The target is a bacterial PF04237 family protein.

Target sequence: MSDHISVPETILSKLRLICLDLPEAYEEQAWIGIRWCIKKKNFAHVLMLQNGYPPAYAKASGLEGIACLLTFRFSPKKMDVSRFKQYPFFKPVWWEDIIGLVIDDSIDWEELEVLLKESYCQLAPKKLAEMVEGS

Starting nanobody, numbered sequentially along the chain: EVQLVESGGGLVQAGGSLRLSCAASGFTYKTLLDGWYRQAPGKQRVVVASIDNDGGTYYPDSVKGRFTISRDNAKNTVYLQMNSLKPEDTAVYYCAKIVIRGGNTKDHWGQGTQVTVSS

In silico complex, binder last:
Amino acid sequence: MSDHISVPETILSKLRLICLDLPEAYEEQAWIGIRWCIKKKNFAHVLMLQNGYPPAYAKASGLEGIACLLTFRFSPKKMDVSRFKQYPFFKPVWWEDIIGLVIDDSIDWEELEVLLKESYCQLAPKKLAEMVEGS
Amino acid sequence: EVQLVESGGGLVQAGGSLRLSCAASGFTYKTLLDGWYRQAPGKQRVVVASIDNDGGTYYPDSVKGRFTISRDNAKNTVYLQMNSLKPEDTAVYYCAKIVIRGGNTKDHWGQGTQVTVSS
């Protein structure tokens, strides 16, 4: 199976609606999948896990099959909350303040919007972060 | 800043072999993944081999058993041994190094090397 599976357009459209509505945010094609950035820093990255690739994501998520994975910035203090230690969340081991999420049909998009705004605000210049927090 | 230079591409008859090399120079950020990717005309760039920080490897079914990735950390070089080549393996081959930087991953790419497999 040589064909690479792309992130489903329905998921990508919803992520674009959230991420590109943020001030000065922009999209990049990544080594796998799509990422959204502010001032050259990645605040969200969506990709497809397929047949154990990428292996670091397969290991971190504990998944072997096809899955849509999203990573974003997340406060280490919030990682003590038990729900964020459980499916659909997973913890990438390569950085303290990022979290992973398995996106499927059951995802709460309103909650995800809040989480992605928080991720953006951790990286954005203070002026831009205040615009997002005040709206 | 890491720079990647591929070598070893060229023209080869079907059934033949080629060995690609990817020499890395520059900075010392922690590597998440080294990989080889290919892009055929009119198609998307796709992975054909990867090797992670633990030495674990991945190959898609289309090349499994024919392609082998290896890494020489002393030389900062990653290799792709390609055996039993088929015309459908014709593509520009890119090496990539995915590093951990600033709380996320950053990808670095070589310029690409053409591999052409004639029937």

All structures and effects on binding here are computed predictions, not measurements.

The first mutant pairs L32I in the binder's CDR1 with D54R in CDR2. L32 rests against target A56 and W94, and D54 forms a salt bridge with target K59. With both mutations, the binder is predicted to bind far less tightly, so the starting design remains the incumbent. No reliable bound structure emerges. Arginine may repel target K59, though neither mutation is isolated.

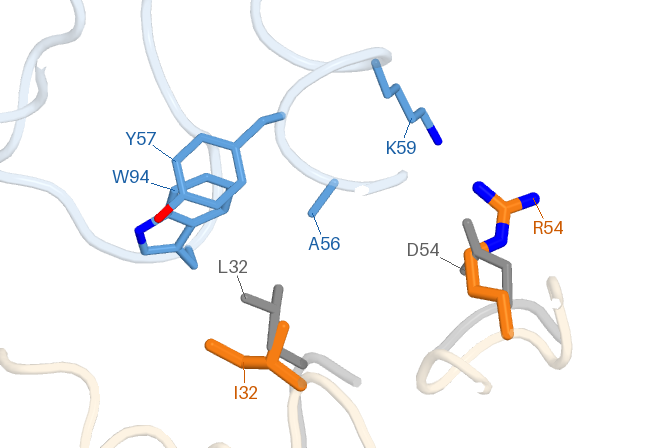
L32I and D54R near target A56, K59 and W94, with old side chains gray, new ones orange and target residues blue. These views use one predicted model apiece and draw its polar contacts as dashes; some don't hold up in repeat predictions, and the text doesn't count them.

L33E replaces a CDR1 leucine lying against target W31. This mutant outperforms the incumbent in predicted binding and takes its place. E33 only grazes target W31, Y53, P54 and P55, while binder T105 moves its hydrogen bond from target W31 to R35. The site may prefer a polar residue, but these faint contacts explain little.

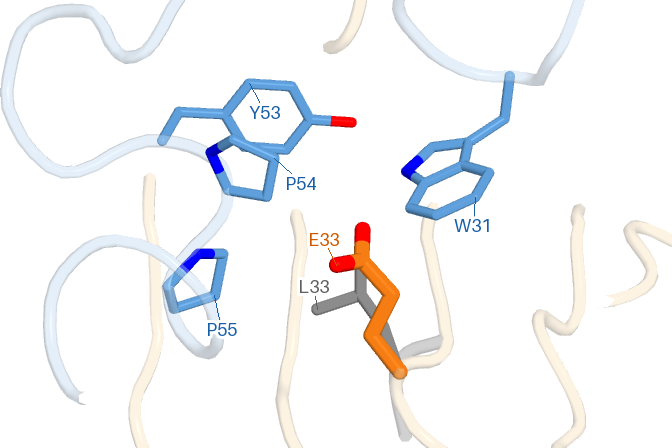
L33E beside target W31, Y53, P54 and P55.

I98Y and G102W alter CDR3, where I98 contacts target W31 and the G102 backbone hydrogen-bonds to target R73. The pair is dropped, with much weaker binding expected. The nanobody cannot be placed confidently, perhaps because one or both rings are too bulky.

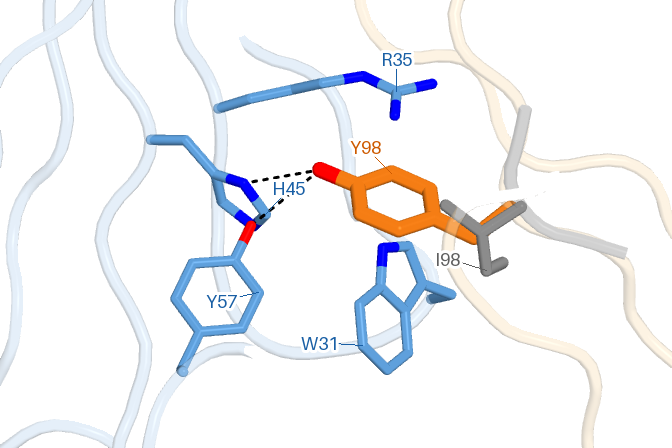
I98Y with target W31, R35, H45 and Y57.

Next come D54E and G56D in CDR2, with I98V in CDR3. D54 pairs with target K59, G56 brushes it, and I98 meets target W31. The result is a gain in predicted affinity, and all three carry forward. E54 and D56 both form salt bridges with target K59, while V98 keeps the tryptophan contact. Extra negative charge around the lysine plausibly helps, though the credit cannot be divided.

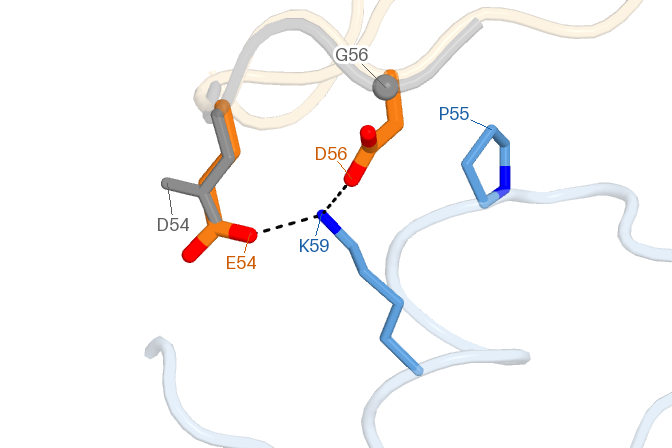
G56D and D54E near target P55 and K59.

Y58H changes a CDR2 tyrosine that leans on target N51 and Y53. It seems to hurt modelled binding and is set aside. H58 still meets target Y53 and hydrogen-bonds to the N51 backbone, but that bond may not repay the loss of nonpolar surface.

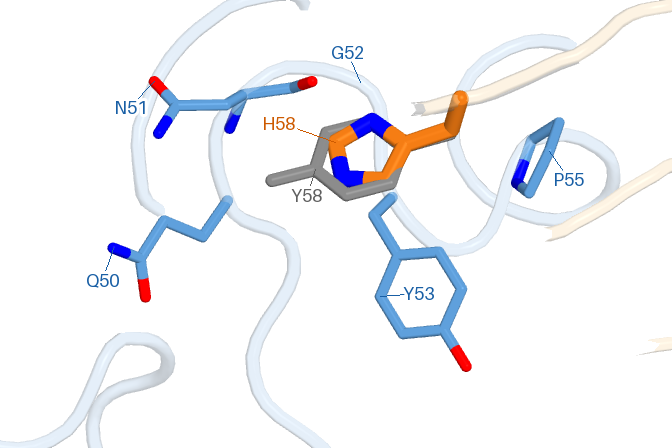
Y58H beside target N51, G52 and Y53.

E33V replaces the CDR1 glutamate, which now hydrogen-bonds to target W31 and Y53. For this mutant, the interface is computed to bind worse, so E33 stays. Valine touches target W31 but cannot make those bonds, and binder L32 loses target A56. Like the leucine comparison, this suggests that hydrophobic contact alone serves position 33 less well.

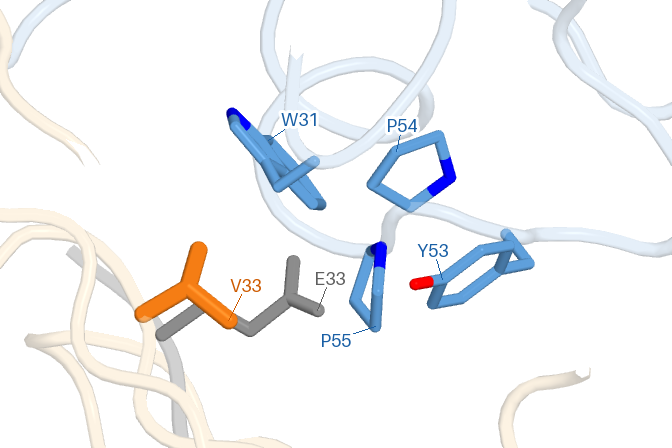
E33V with target W31, Y53 and P55.

D107S changes a CDR3 aspartate that touches target A30 and W31, bonds to the W31 backbone and pairs with R35. With serine, the binder is expected to hold less tightly, and D107 is retained. S107 merely skims target W31, and binder E33 loses its hydrogen bonds. Losing the salt bridge and backbone bond probably explains the decline.

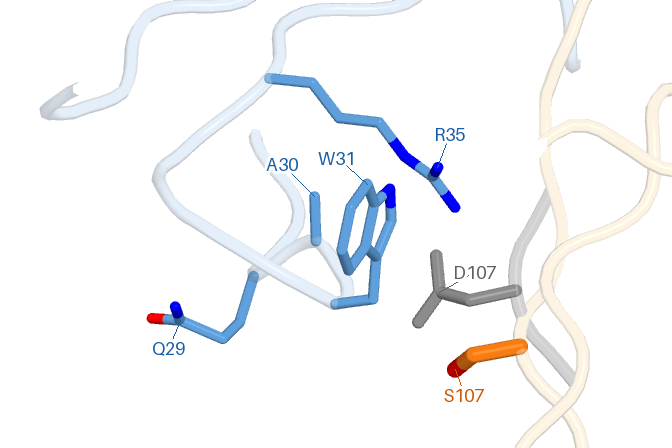
D107S near target A30, W31 and R35.

G103L adds a side chain to a CDR3 glycine lightly touching target N42, R73, W95 and I98. The mutant falls far below the incumbent in predicted binding and is discarded. The backbone bond to target R73 shifts from binder G102 to L103, while binder T105 gains target W95 but loses its backbone bond to R35. The loop may need glycine's flexibility or small size.

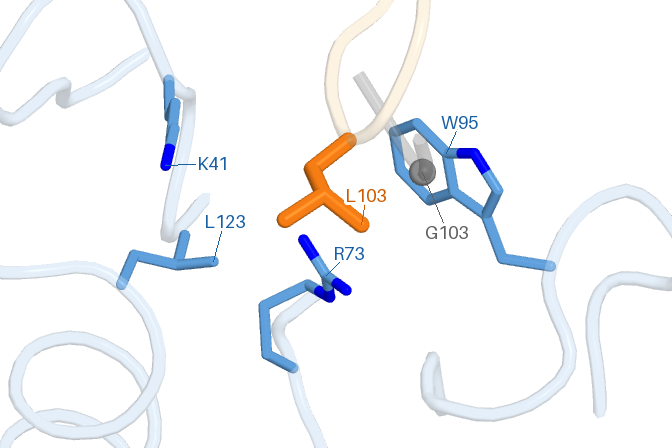
G103L with target K41, R73 and W95.

D52V in CDR2 accompanies V98M in CDR3. D52 touches target P55 and pairs with K59, while V98 sits against target W31. This mutant is dropped for far weaker computed binding. V52 contacts target P55 and A56, and M98 retains the tryptophan, but binder positions 52 and 54 both lose their salt bridges. Lost charge pairing or methionine's length could be responsible.

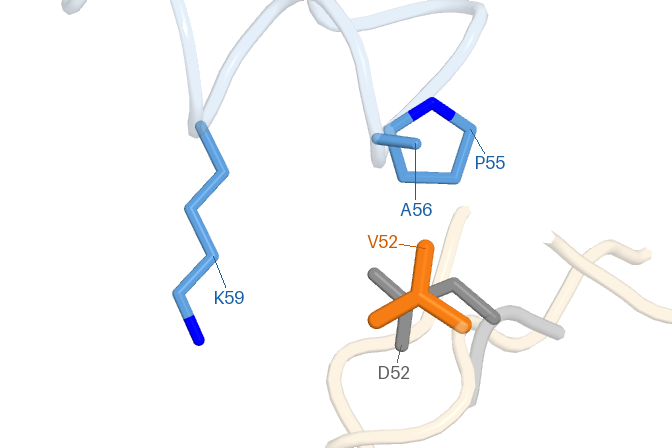
D52V beside target P55, A56 and K59.

Y58I and G102D change the CDR2 tyrosine against target N51 and Y53 and the CDR3 glycine bonded to target R73. Predicted affinity is about level, so the incumbent stands. I58 contacts target Y53 and P55, and D102 preserves the backbone bond. Position 58 may need nonpolar surface more than a ring, although the mutations could offset each other.

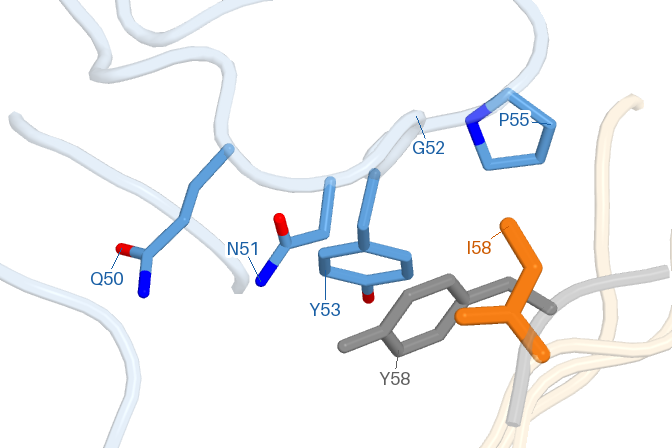
Y58I near target N51, Y53 and P55.

D52S in CDR2 comes with T105L in CDR3. D52 engages target P55 and K59, while T105 touches target W31 and hydrogen-bonds to R35. The pair appears to help predicted binding and becomes part of the incumbent. S52 fits against target P55 and A56, and L105 spans target W31 and W95, its backbone bonding to N42. Leucine may suit those aromatic surfaces, while binder E54 and D56 may make a third acid unnecessary.

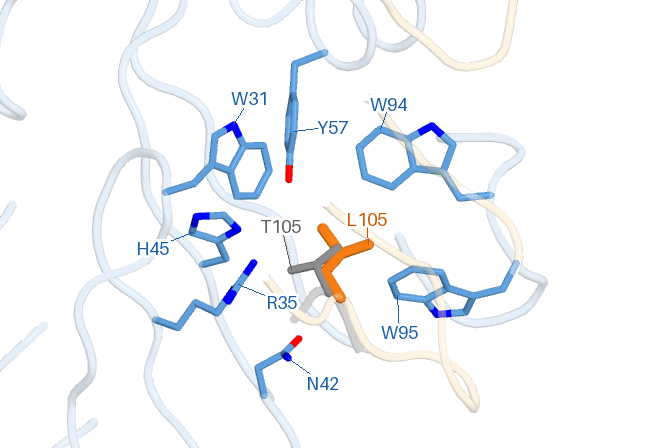
T105L among target W31, R35, N42 and W95.

D56E lengthens a CDR2 acid paired with target K59, and L105V shortens the CDR3 leucine spanning target W31 and W95. The modelled interface binds far worse, so neither is kept. E56 touches the lysine without a salt bridge. V105 still reaches both tryptophans, but its backbone bond switches from target N42 to R35. Side-chain length may matter at either site.

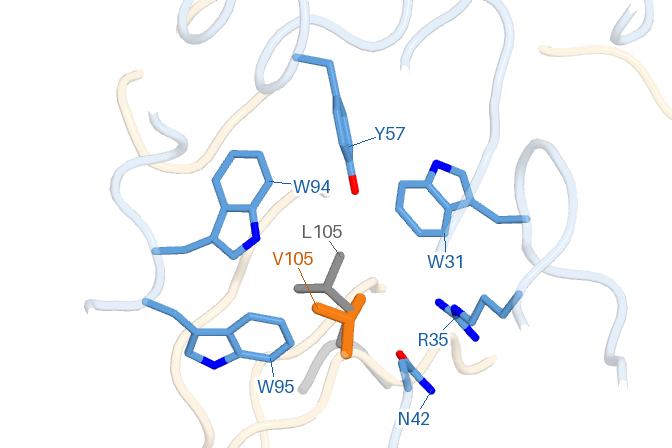
L105V with target W31, R35, N42 and W95.

L32I in CDR1 joins L105F and D107Y in CDR3. L32 contacts target A56 and W94, L105 target W31, N42 and W95, and D107 target W31 and R35. With these mutations, binding is predicted to weaken, and the incumbent stays. F105 adds target H45 and W94, but I32 loses target A56, and Y107 makes neither the salt bridge nor the backbone bond. As D107S suggests, the aspartate seems hard to replace.

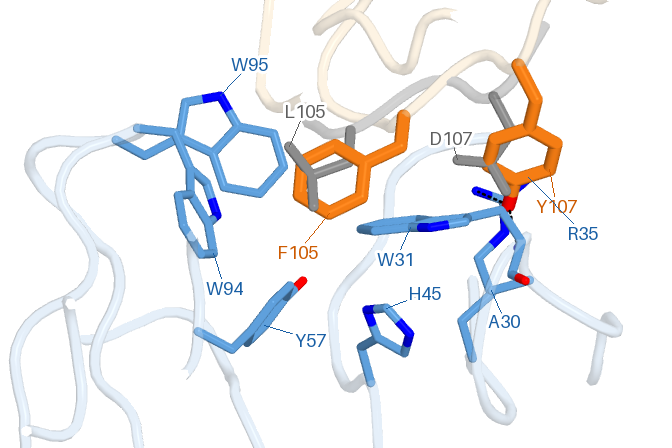
L105F and D107Y near target W31, R35, H45, W94 and W95.

Y58R puts a positive charge where the CDR2 tyrosine meets target N51 and Y53. The mutant trails the incumbent in computed binding and is left behind. R58 bonds to the target G52 backbone and pairs with E64, but leaves Y53, and binder D56 loses its salt bridge. The new polar contacts apparently fail to compensate.

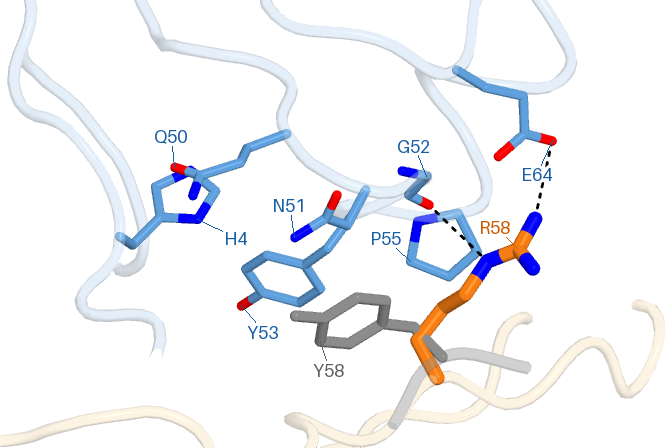
Y58R with target G52, Y53 and E64.

E33Y in CDR1 is combined with G103W and L105T in CDR3. E33 now touches target P55 and bonds to the A56 backbone, G103 bonds to target R73, and L105 spans target W31 and W95. The combination is dropped, its predicted binding far worse. No dependable complex is available to interpret, though bulk at 103 is again a suspect.

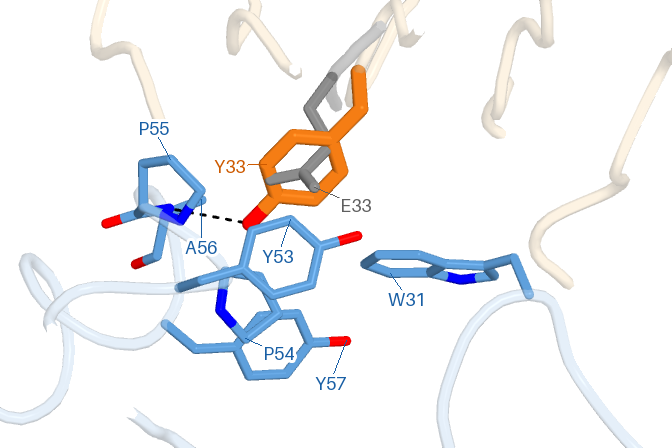
E33Y beside target W31, Y53, P55 and A56.

L32I, S52D and N104Y change CDR1, CDR2 and CDR3 respectively. L32 contacts target A56 and W94, and S52 target P55 and A56. N104 touches target K41 and hydrogen-bonds to the N42 side chain and backbone. Predicted affinity falls steeply, and none is adopted. D52 regains its salt bridge with target K59, but I32 and D52 lose target A56, and Y104 meets target N42 without hydrogen bonds. Any of these losses could contribute.

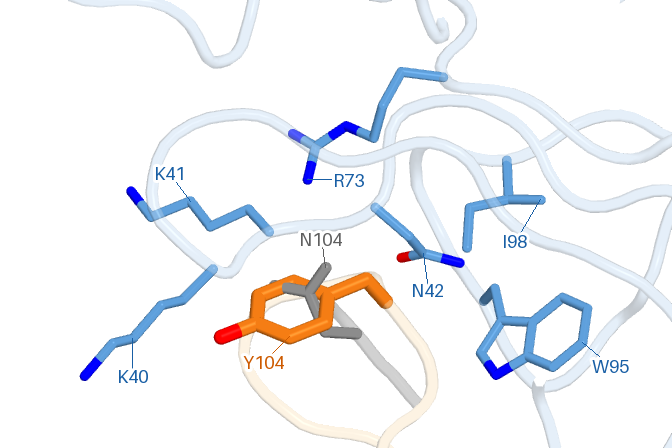
N104Y near target K41, N42 and R73.

The best design carries L33E, D52S, D54E, G56D, I98V and T105L, and is predicted to bind far better than the start, with a confidently modelled interface.

Final sequence: EVQLVESGGGLVQAGGSLRLSCAASGFTYKTLEDGWYRQAPGKQRVVVASISNEGDTYYPDSVKGRFTISRDNAKNTVYLQMNSLKPEDTAVYYCAKVVIRGGNLKDHWGQGTQVTVSS

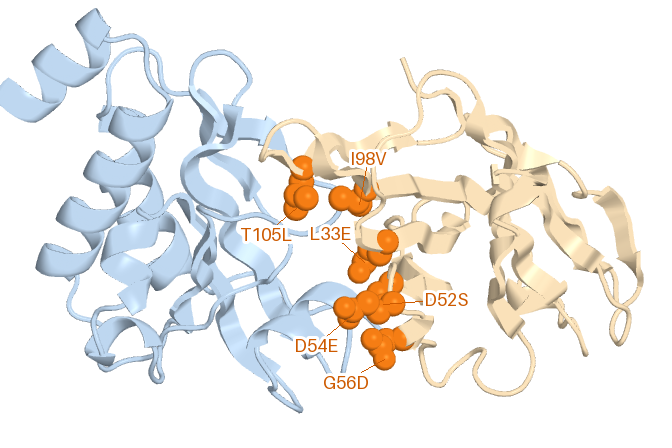
The final complex, with the target pale blue, the binder pale orange and side chains that differ from the start as orange spheres.

The predictions favor covering the target's tryptophans with nonpolar side chains: binder V98, L105 and W109 against target W31, and binder L32, I100 and L105 across target W94 and W95. Target Y53 is held by binder Y37, V47, S50 and Y58, with nonpolar surface apparently preferred at 58.

They also favor well-placed polar groups: binder E54 and D56 for target K59, binder D107 for target R35 and the W31 backbone, and binder N104 for target N42. Near target P55 and A56, the best design uses glutamate at 33 and a small serine at 52.

The clearest things to avoid in the binder are leucine or valine at 33, histidine or arginine at 58, a bulky replacement for G103, and loss of the acid at 107. Larger residues at 98, tryptophan at 102, isoleucine at 32, a longer acid at 56 and a shorter side chain at 105 also look unfavorable, but that evidence comes only from combined mutations.